The target is a DUF995 domain-containing protein from Gammaproteobacteria.

Target sequence: MLTLNAKKSVYLTLAAAVTSAALLVSGAANANSAPSAQEISDAVSDHSYQGSMSEPNSGFNEYYAPDGTIHGKGYTGEWTTRAGEMCFAYGEGPTCYGVSLDGPSMVLRMDGEIKGSGMLIPGNTVK

Starting nanobody, numbered sequentially along the chain: DVQLQASGGGSVQAGGSLRLSCVASQNIDNFATLGWYRQVPGSQRERVALIQPGLIEYAGSVEGRFTISRDNAKNSIYLQMNNLKPEDSAVYYCRAYSRTSYWGQGTQVTVSS

Folding the sequences together gives this model.
């Protein structure tokens, strides 16, 4: 069944409060599940990811356009999602990281270790 | 054109420390990825550490001993290398890239047992 990447393609059907359907799947997020590809995409698309690293003057800011492109200050890249992960390509790659979302906060992990963290801000904040 | 100047290499005894620096001729915010690589003669360059927006990664052989960092105001990238081992001996290169790669000229690190 039925759930779905292009926004919009299917709903409207079942009154059947689409209850289970999905079971699958298993698709409903629960407290212990990683977010789905669509949940990650919805959180990052048309948002900028901002934060700072551990040192002064180490800040970052990049925009994730709905068409799957990344726009930084002087660079571009591509982003995609899959179950539990977001993948980034900046000329090489892609490299994929596990995603945790908590409100506007996004944490990126690999092998259980946090590799990055920051805030998702609606729109393009890259100047 | 972008120039990267690497420095800070040298000779140390095993267990010692070195700090490598790489100064870019332009704003390092202009690059998606900043990193350090190393090469022993006759081998391919291997990735040591990377910084991407919000992300830092290390090769398994150096994790816990090496720390990459950046200072945007100084257009600089650093590699703090602690608890050095003879197998860390190599020429270390900084790299800045997105579509185009720019490399520093390299700085030699030699660790004696």
């Amino acid at each position: 069944m039925l759930t779905l990447n292009a926004k919009k393609s299917v709903y409207l059907t079942l009154a059947a409060a689409v209850t289970s359907a999905a079971l699958l799947v298993s698709g409903a997020a629960n407290a212990n599940s990683a977010p789905s590809a669509q949940e990650i995409s919805d959180a990052v698309s048309d948002h900028s990811y901002q934060g700072s690293m551990s040192e002064p003057n180490s800040g970052f800011n990049e925009y994730y356009a709905p068409d799957g492109t990344i726009h930084g200050k002087g660079y571009t890249g591509e982003w995609t999602t899959r179950a539990g992960e977001m993948c980034f390509a900046y000329g090489e790659g892609p490299t994929c990281y596990g995603v945790s979302l908590d409100g506007p906060s996004m944490v990126l992990r690999m092998d259980g270790e946090i590799k990055g963290s920051g805030m998702l801000i609606p729109g393009n904040t890259v100047k | 054109d972008v120039q990267l100047q690497a420095s800070g290499g040298g000779s140390v005894q095993a267990g010692g420390s070195l700090r490598l620096s790489c100064v870019a001729s332009q704003n390092i915010d202009n690059f998606a990825t900043l990193g350090w690589y190393r090469q022993v003669p006759g081998s391919q360059r291997e990735r040591v550490a990377l910084i991407q927006p919000g992300l830092i990664e290390y090769a398994g052989s150096v994790e816990g001993r090496f720390t990459i960092s950046r200072d945007n105001a100084k257009n600089s990238i650093y590699l703090q290398m602690n608890n050095l081992k003879p197998e860390d001996s190599a020429v270390y290169y900084c790299r800045a890239y997105s579509r185009t790669s720019y490399w520093g000229q390299g700085t030699q690190v030699t660790v004696s047992s």

All structures and binding outcomes here are computed predictions, and none has been measured experimentally.

What happens when CDR1 of the binder receives A32W? The model predicts a large loss. Ala32 sits against target Tyr75 and Tyr90, and with tryptophan the binder cannot be placed reliably, probably because the indole ring needs too much room.

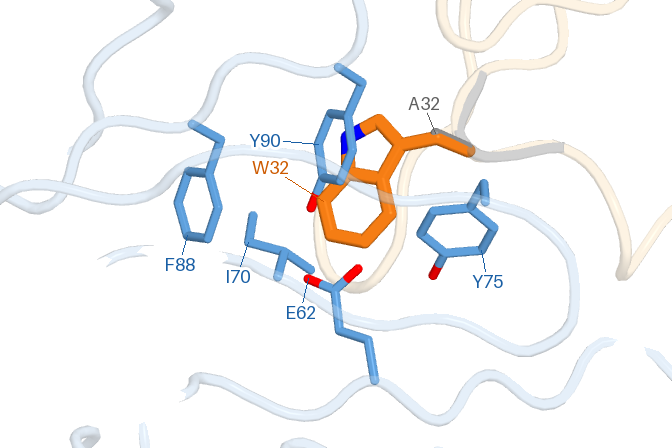
A32W laid onto the earlier pose near target Glu62, Tyr75, Phe88 and Tyr90, with the old side chain gray, the new one orange and target residues blue. In every panel, a dashed line is a polar contact in that particular model; the text counts only contacts that most of the models share.

How does N27V, also in CDR1, fare? Predicted binding hardly changes, so the starting design remains the running best. Asparagine and valine both only graze target Lys73, which suggests that polarity matters little here.

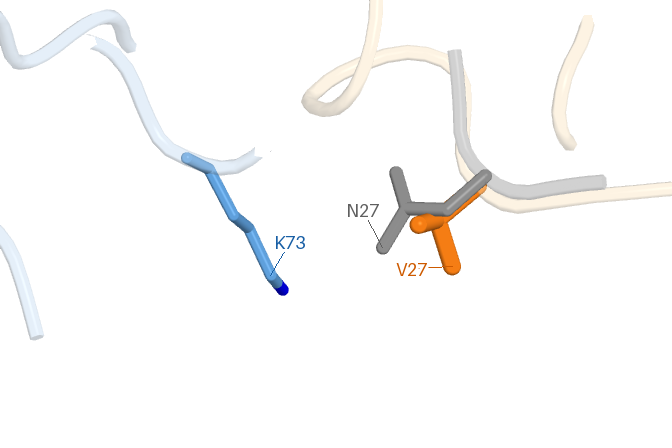
N27V beside target Lys73.

What does L55P do in CDR2? It is expected to reduce affinity sharply. Leu55 lies against target Tyr97, Leu108 and Lys115, whereas proline yields no dependable complex. Its short ring may fail to reach these residues, and it also restricts the backbone.

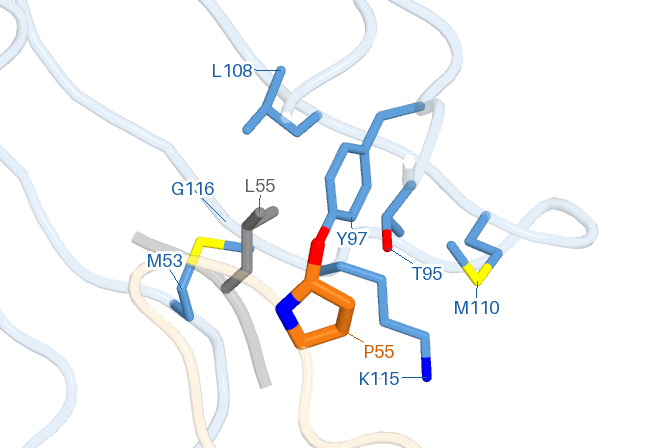
L55P with target Tyr97, Leu108 and Lys115.

And L55I at the same position? This is a large predicted gain and becomes the running best. Isoleucine keeps target Tyr97 and Leu108 and trades Lys115 for Phe88. It is as large and hydrophobic as leucine, so its branching nearer the backbone probably fits this nonpolar patch better.

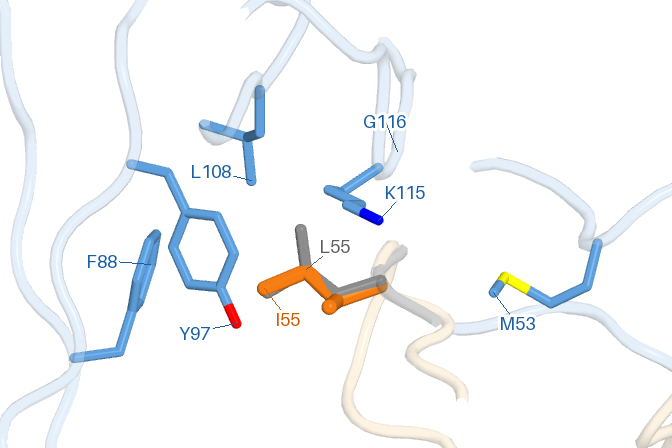
L55I with target Phe88, Tyr97, Leu108 and Lys115.

What comes of G54A next door? The binder is far less likely to bind, by the model. Gly54 lightly brushes several target residues, including Tyr49, Met53 and Phe60, while alanine presses on Tyr49 and Phe60. The methyl group may crowd the site, or the loop may need a backbone shape that favors glycine.

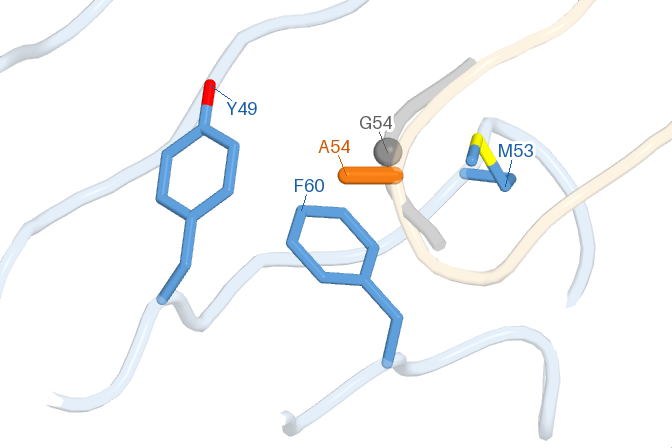
G54A with target Tyr49, Met53 and Phe60.

How does CDR3 respond to S98K? The mutation is predicted to diminish binding greatly. Ser98 skims target Tyr75, Tyr90 and Gly91. Lysine settles against Tyr75, and binder Tyr37 and Arg47 gain polar contacts with target Glu92. However, binder Asp29 and Asn30 leave target Lys73 and Gly74, and binder Ile56 loses its backbone hydrogen bond to target Lys115. These losses may outweigh the additions.

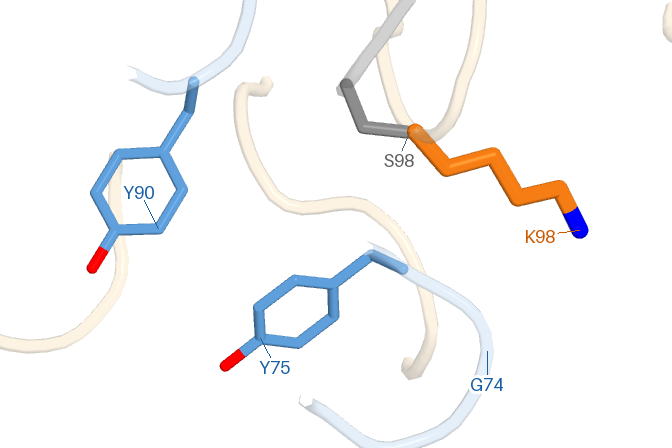
S98K with target Gly74, Tyr75 and Tyr90.

What about A32P+P53V, in CDR1 and CDR2? The pair is expected to enhance affinity and joins L55I in the running best. Both positions keep their target partners: Tyr75 and Tyr90 for Pro32, and Phe60, Glu62 and Tyr90 for Val53. Binder Ile55 now also reaches target Lys115, while framework Arg70 and Asp71 gain hydrogen bonds to the target's Gly59 backbone and Asn57, respectively. Moving the proline may seat the loops better, but neither mutation can be credited alone.

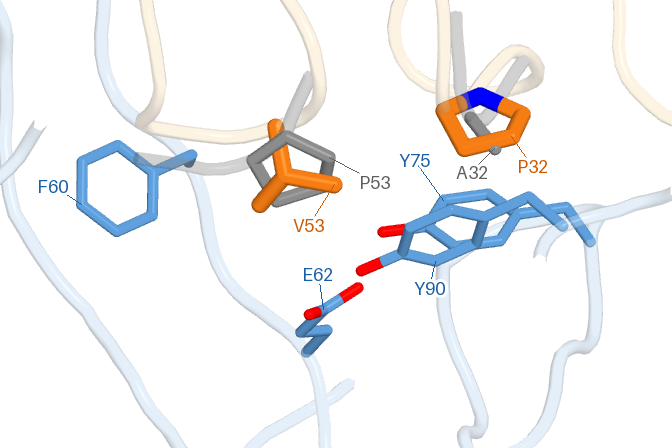
A32P+P53V with target Phe60, Glu62, Tyr75 and Tyr90.

Where does E57D+R95I, in CDR2 and CDR3, lead? It leads to a steep predicted loss. Binder Glu57 hydrogen-bonds to target Tyr97, and binder Arg95 forms a salt bridge with target Glu92. Neither the shorter aspartate nor the uncharged isoleucine holds a stable contact. The binder shifts, losing the Ile55 contact with target Leu108 and the Ile56 backbone bond. Either mutation could be responsible.

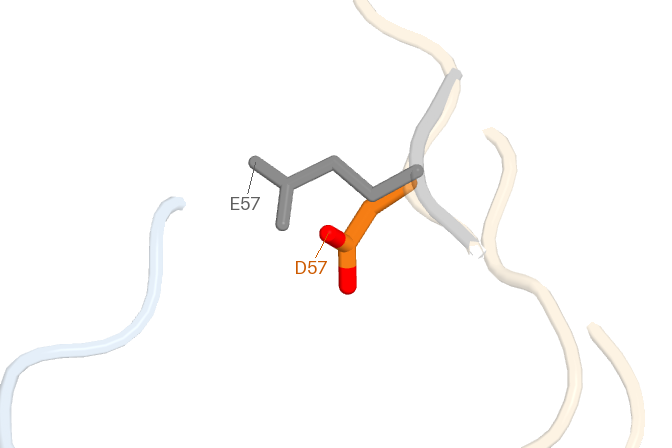
E57D, with the old binder laid onto the new pose and no target residue close enough to draw.

What is the effect of Q52E+V53L in CDR2? Modelled binding falls sharply. Gln52 rests on target Tyr90, and Val53 on Phe60, Glu62 and Tyr90, but the variant finds no convincing placement. A new negative charge on this acidic face or extra bulk at position 53 could explain it.

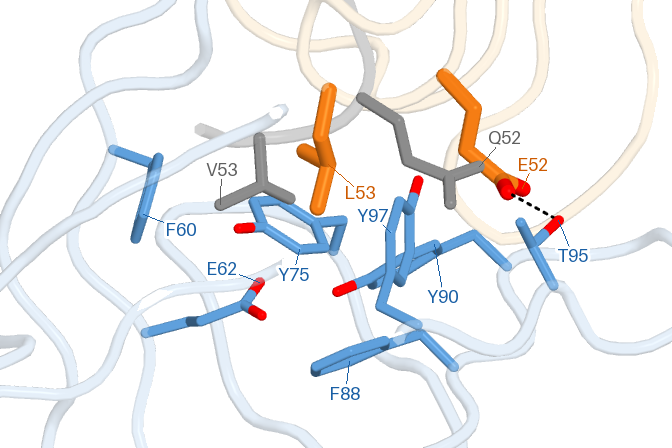
Q52E+V53L with target Phe60, Glu62, Tyr75 and Tyr90.

How does Y97W in the binder's CDR3 compare? Expected affinity is about the same, and the mutation is not kept. Tryptophan still lies against target Glu92 but lacks tyrosine's hydrogen bond to it, and binder Arg70 loses its bond to target Gly59. Aromatic contact appears to be enough here.

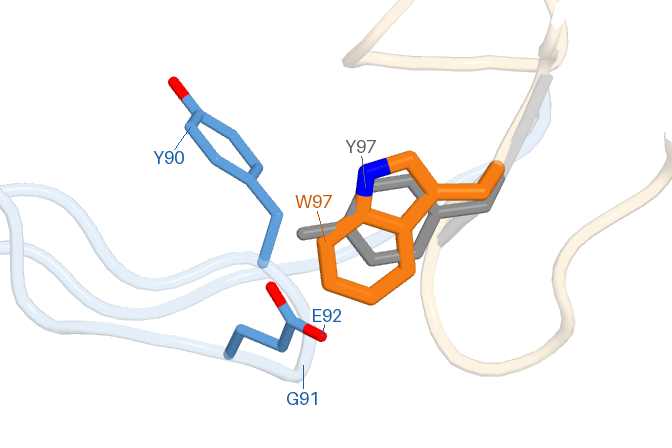
Y97W with target Tyr90, Gly91 and Glu92.

What follows from I51R in CDR2? The model makes binding much less likely. Ile51 nestles against target Met53, whereas arginine hydrogen-bonds to the backbone of target Ser58. Other contacts disappear too, including that of binder Val53 with target Tyr90. The polar bond seems a poor substitute for the hydrophobic fit.

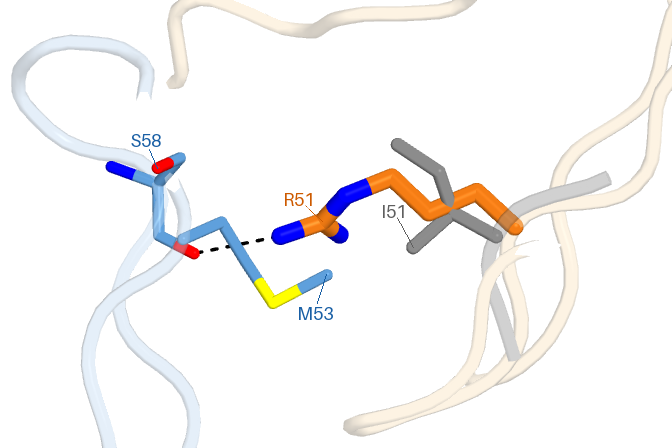
I51R with target Met53 and Ser58.

What does S98K do now that Pro32 and Val53 are present? This time it is predicted to boost binding, and it enters the running best. Where serine grazed target Tyr90 and Gly91, lysine lies along Tyr75 and hydrogen-bonds to the Gly74 backbone. Binder Val53 also reaches Tyr75. Binder Asn30 again leaves Gly74, but the Asp29 contact and Ile56 backbone bond survive. The value of this lysine evidently depends on the surrounding loops.

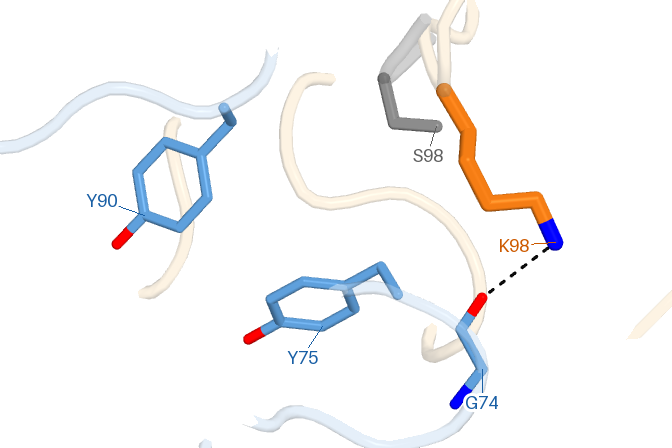
S98K with target Gly74, Tyr75 and Tyr90.

How does P32H fare? It is expected to reduce affinity greatly. Proline sits against target Tyr75 and Tyr90, while histidine leaves the binder without a reliable position. Together with A32W, this suggests room for only a compact side chain.

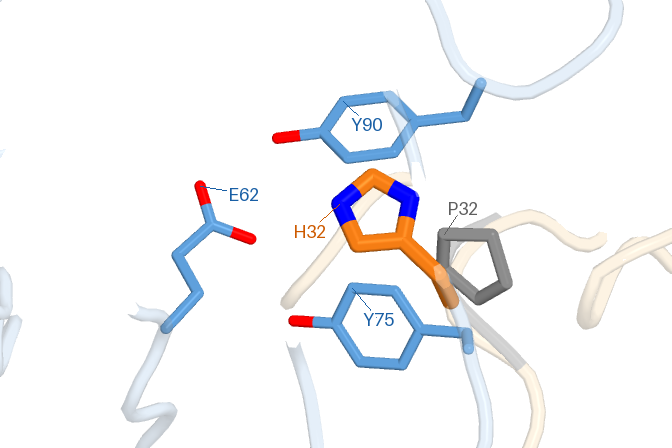
P32H with target Glu62, Tyr75 and Tyr90.

What about I55P on the running best? The predicted loss is large. Ile55 touches target Phe88, Tyr97, Leu108 and Lys115, and proline once more gives no trustworthy complex, despite the changes made since L55P.

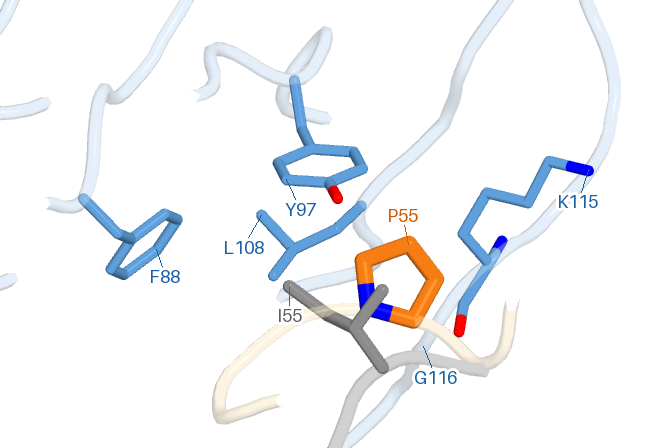
I55P laid onto the earlier pose near target Phe88, Tyr97, Leu108 and Lys115.

And I55S? This variant is also far less likely to bind, by the model, with no dependable placement against the same patch. Serine is small and polar but lacks proline's backbone constraint, so missing hydrophobic bulk is the simplest explanation for both.

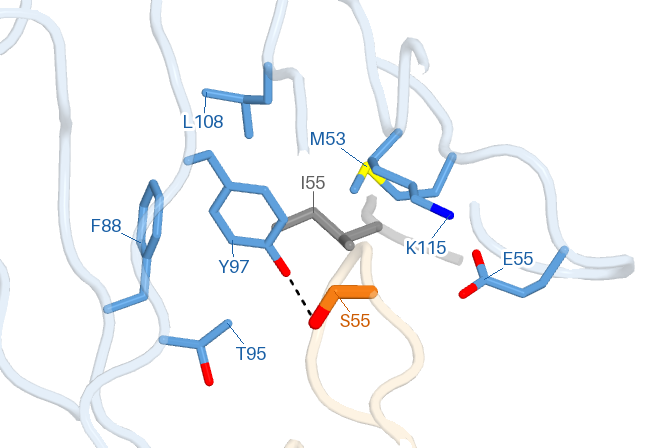
I55S with target Phe88, Tyr97, Leu108 and Lys115.

What results from F31Y+V53D, in CDR1 and CDR2? The pair is predicted to diminish binding severely, and the binder's position becomes uncertain. Phe31 only brushes target Tyr75, while Val53 is set among Phe60, Glu62, Tyr75 and Tyr90. Aspartate among aromatic rings and beside a like charge is the likelier cause, though the trial does not isolate it.

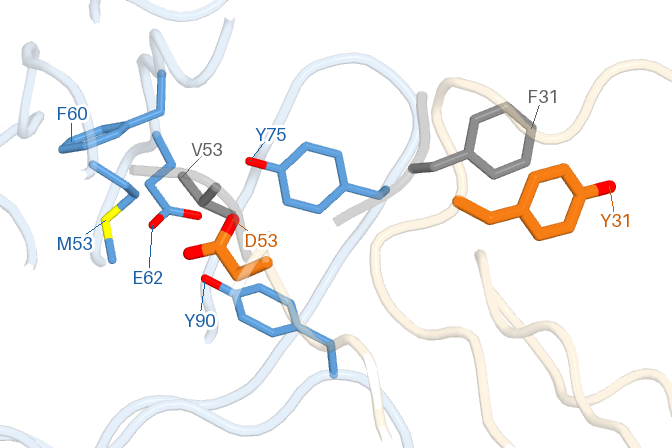
F31Y+V53D with target Phe60, Glu62, Tyr75 and Tyr90.

How does the binder take Y97D? The outcome is a large predicted loss. Binder Tyr97 now covers target Gly91 and Glu92 and hydrogen-bonds to the Gly91 backbone. Aspartate gives no credible complex. Unlike tryptophan, it removes the aromatic surface, and it probably repels Glu92.

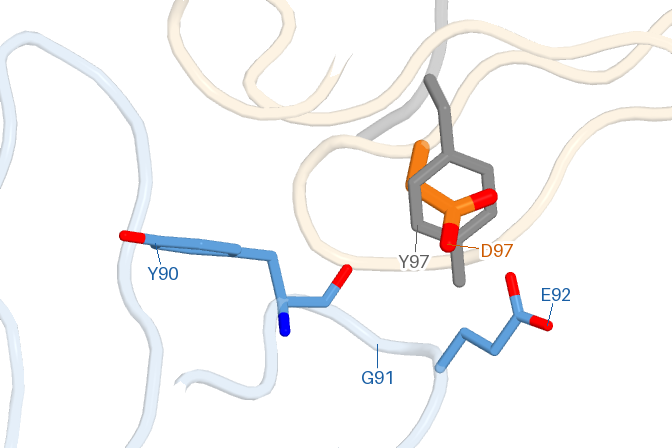
Y97D with target Tyr90, Gly91 and Glu92.

What does K98Y change? Predicted affinity stays roughly level, and lysine is retained. Tyrosine keeps the contact with target Tyr75 and swaps the Gly74 hydrogen bond for bonds to the backbone and side chain of target Thr76. Reach and hydrogen bonding may therefore matter more than positive charge.

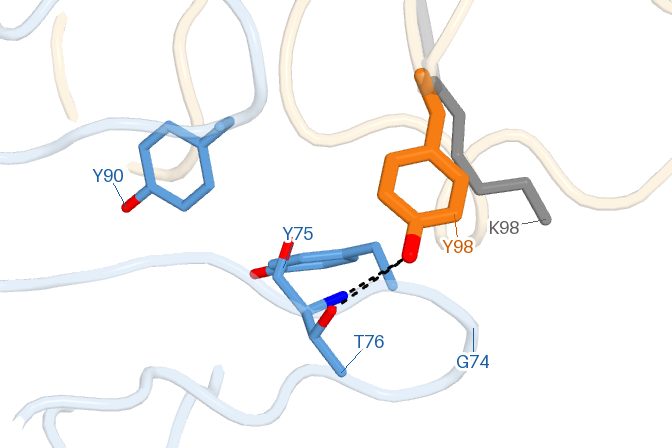
K98Y with target Gly74, Tyr75, Thr76 and Tyr90.

What happens with V53I+Y97W? The combination is expected to reduce affinity sharply. Binder Ile53 keeps its aromatic partners but loses target Glu62, and binder Trp97 touches target Tyr90 and Gly91 but not Glu92. The binder shifts, with Tyr37 and Arg47 engaging target Glu92, while Ile51 and Ile56 leave target Met53 and Ile55 leaves target Leu108. The earlier neutral result for Y97W points toward isoleucine's bulk, but that trial lacked Lys98, so the cause remains uncertain.

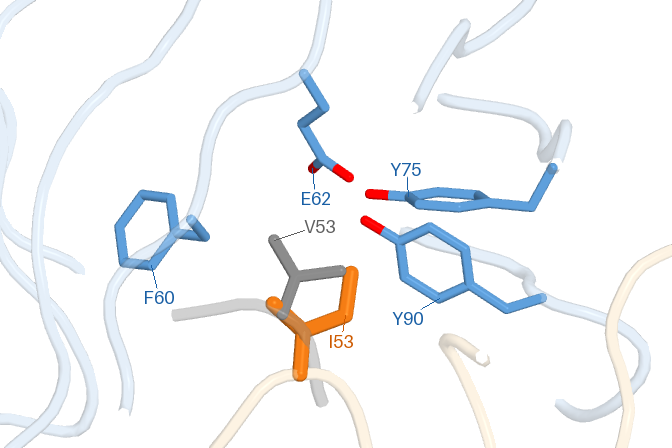
V53I with target Phe60, Glu62, Tyr75 and Tyr90.

The best design overall carries A32P+P53V+L55I+S98K. It has a confidently modelled interface and is far more likely to bind than the starting nanobody, by the model.

Final sequence: DVQLQASGGGSVQAGGSLRLSCVASQNIDNFPTLGWYRQVPGSQRERVALIQVGIIEYAGSVEGRFTISRDNAKNSIYLQMNNLKPEDSAVYYCRAYKRTSYWGQGTQVTVSS

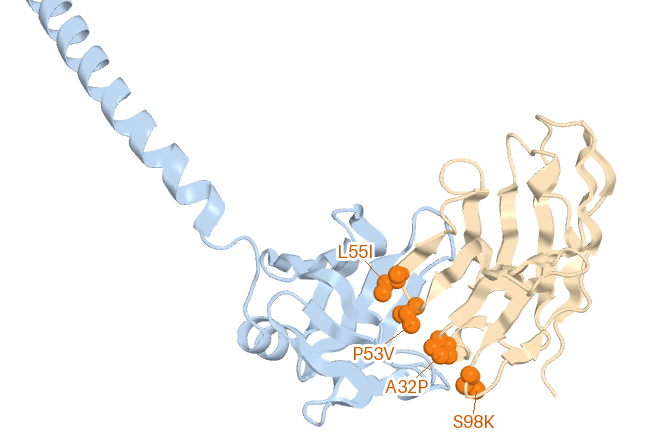
The final complex, with the target pale blue, the binder pale orange and side chains that differ from the start as orange spheres.

For this target, the predictions favor a close hydrophobic fit centered on CDR2. They prefer isoleucine at binder position 55 against target Phe88, Tyr97 and Leu108, isoleucine at 51 against target Met53, and glycine at 54. Compact residues at 32 and 53, best as the proline and valine pair, suit target Tyr75 and Tyr90. In CDR3, they favor an aromatic residue at 97 and, with that pair present, lysine or tyrosine at 98.

The favored designs also keep binder Glu57 bonded to target Tyr97, binder Arg95 paired with target Glu92, and the Ile56 backbone bonded to target Lys115. Framework residues 70 to 73 lie along target Asn57 and Ser58, though no trial mutates them.

The predictions disfavor large rings at binder position 32, arginine at 51, alanine at 54, proline or serine at 55, and aspartate at 97. On the weaker evidence of paired mutations, they also disfavor extra bulk at 53 and negative charge at 52 or 53. Added contacts with target Glu92 do not appear to compensate for loosening the hold of CDR2.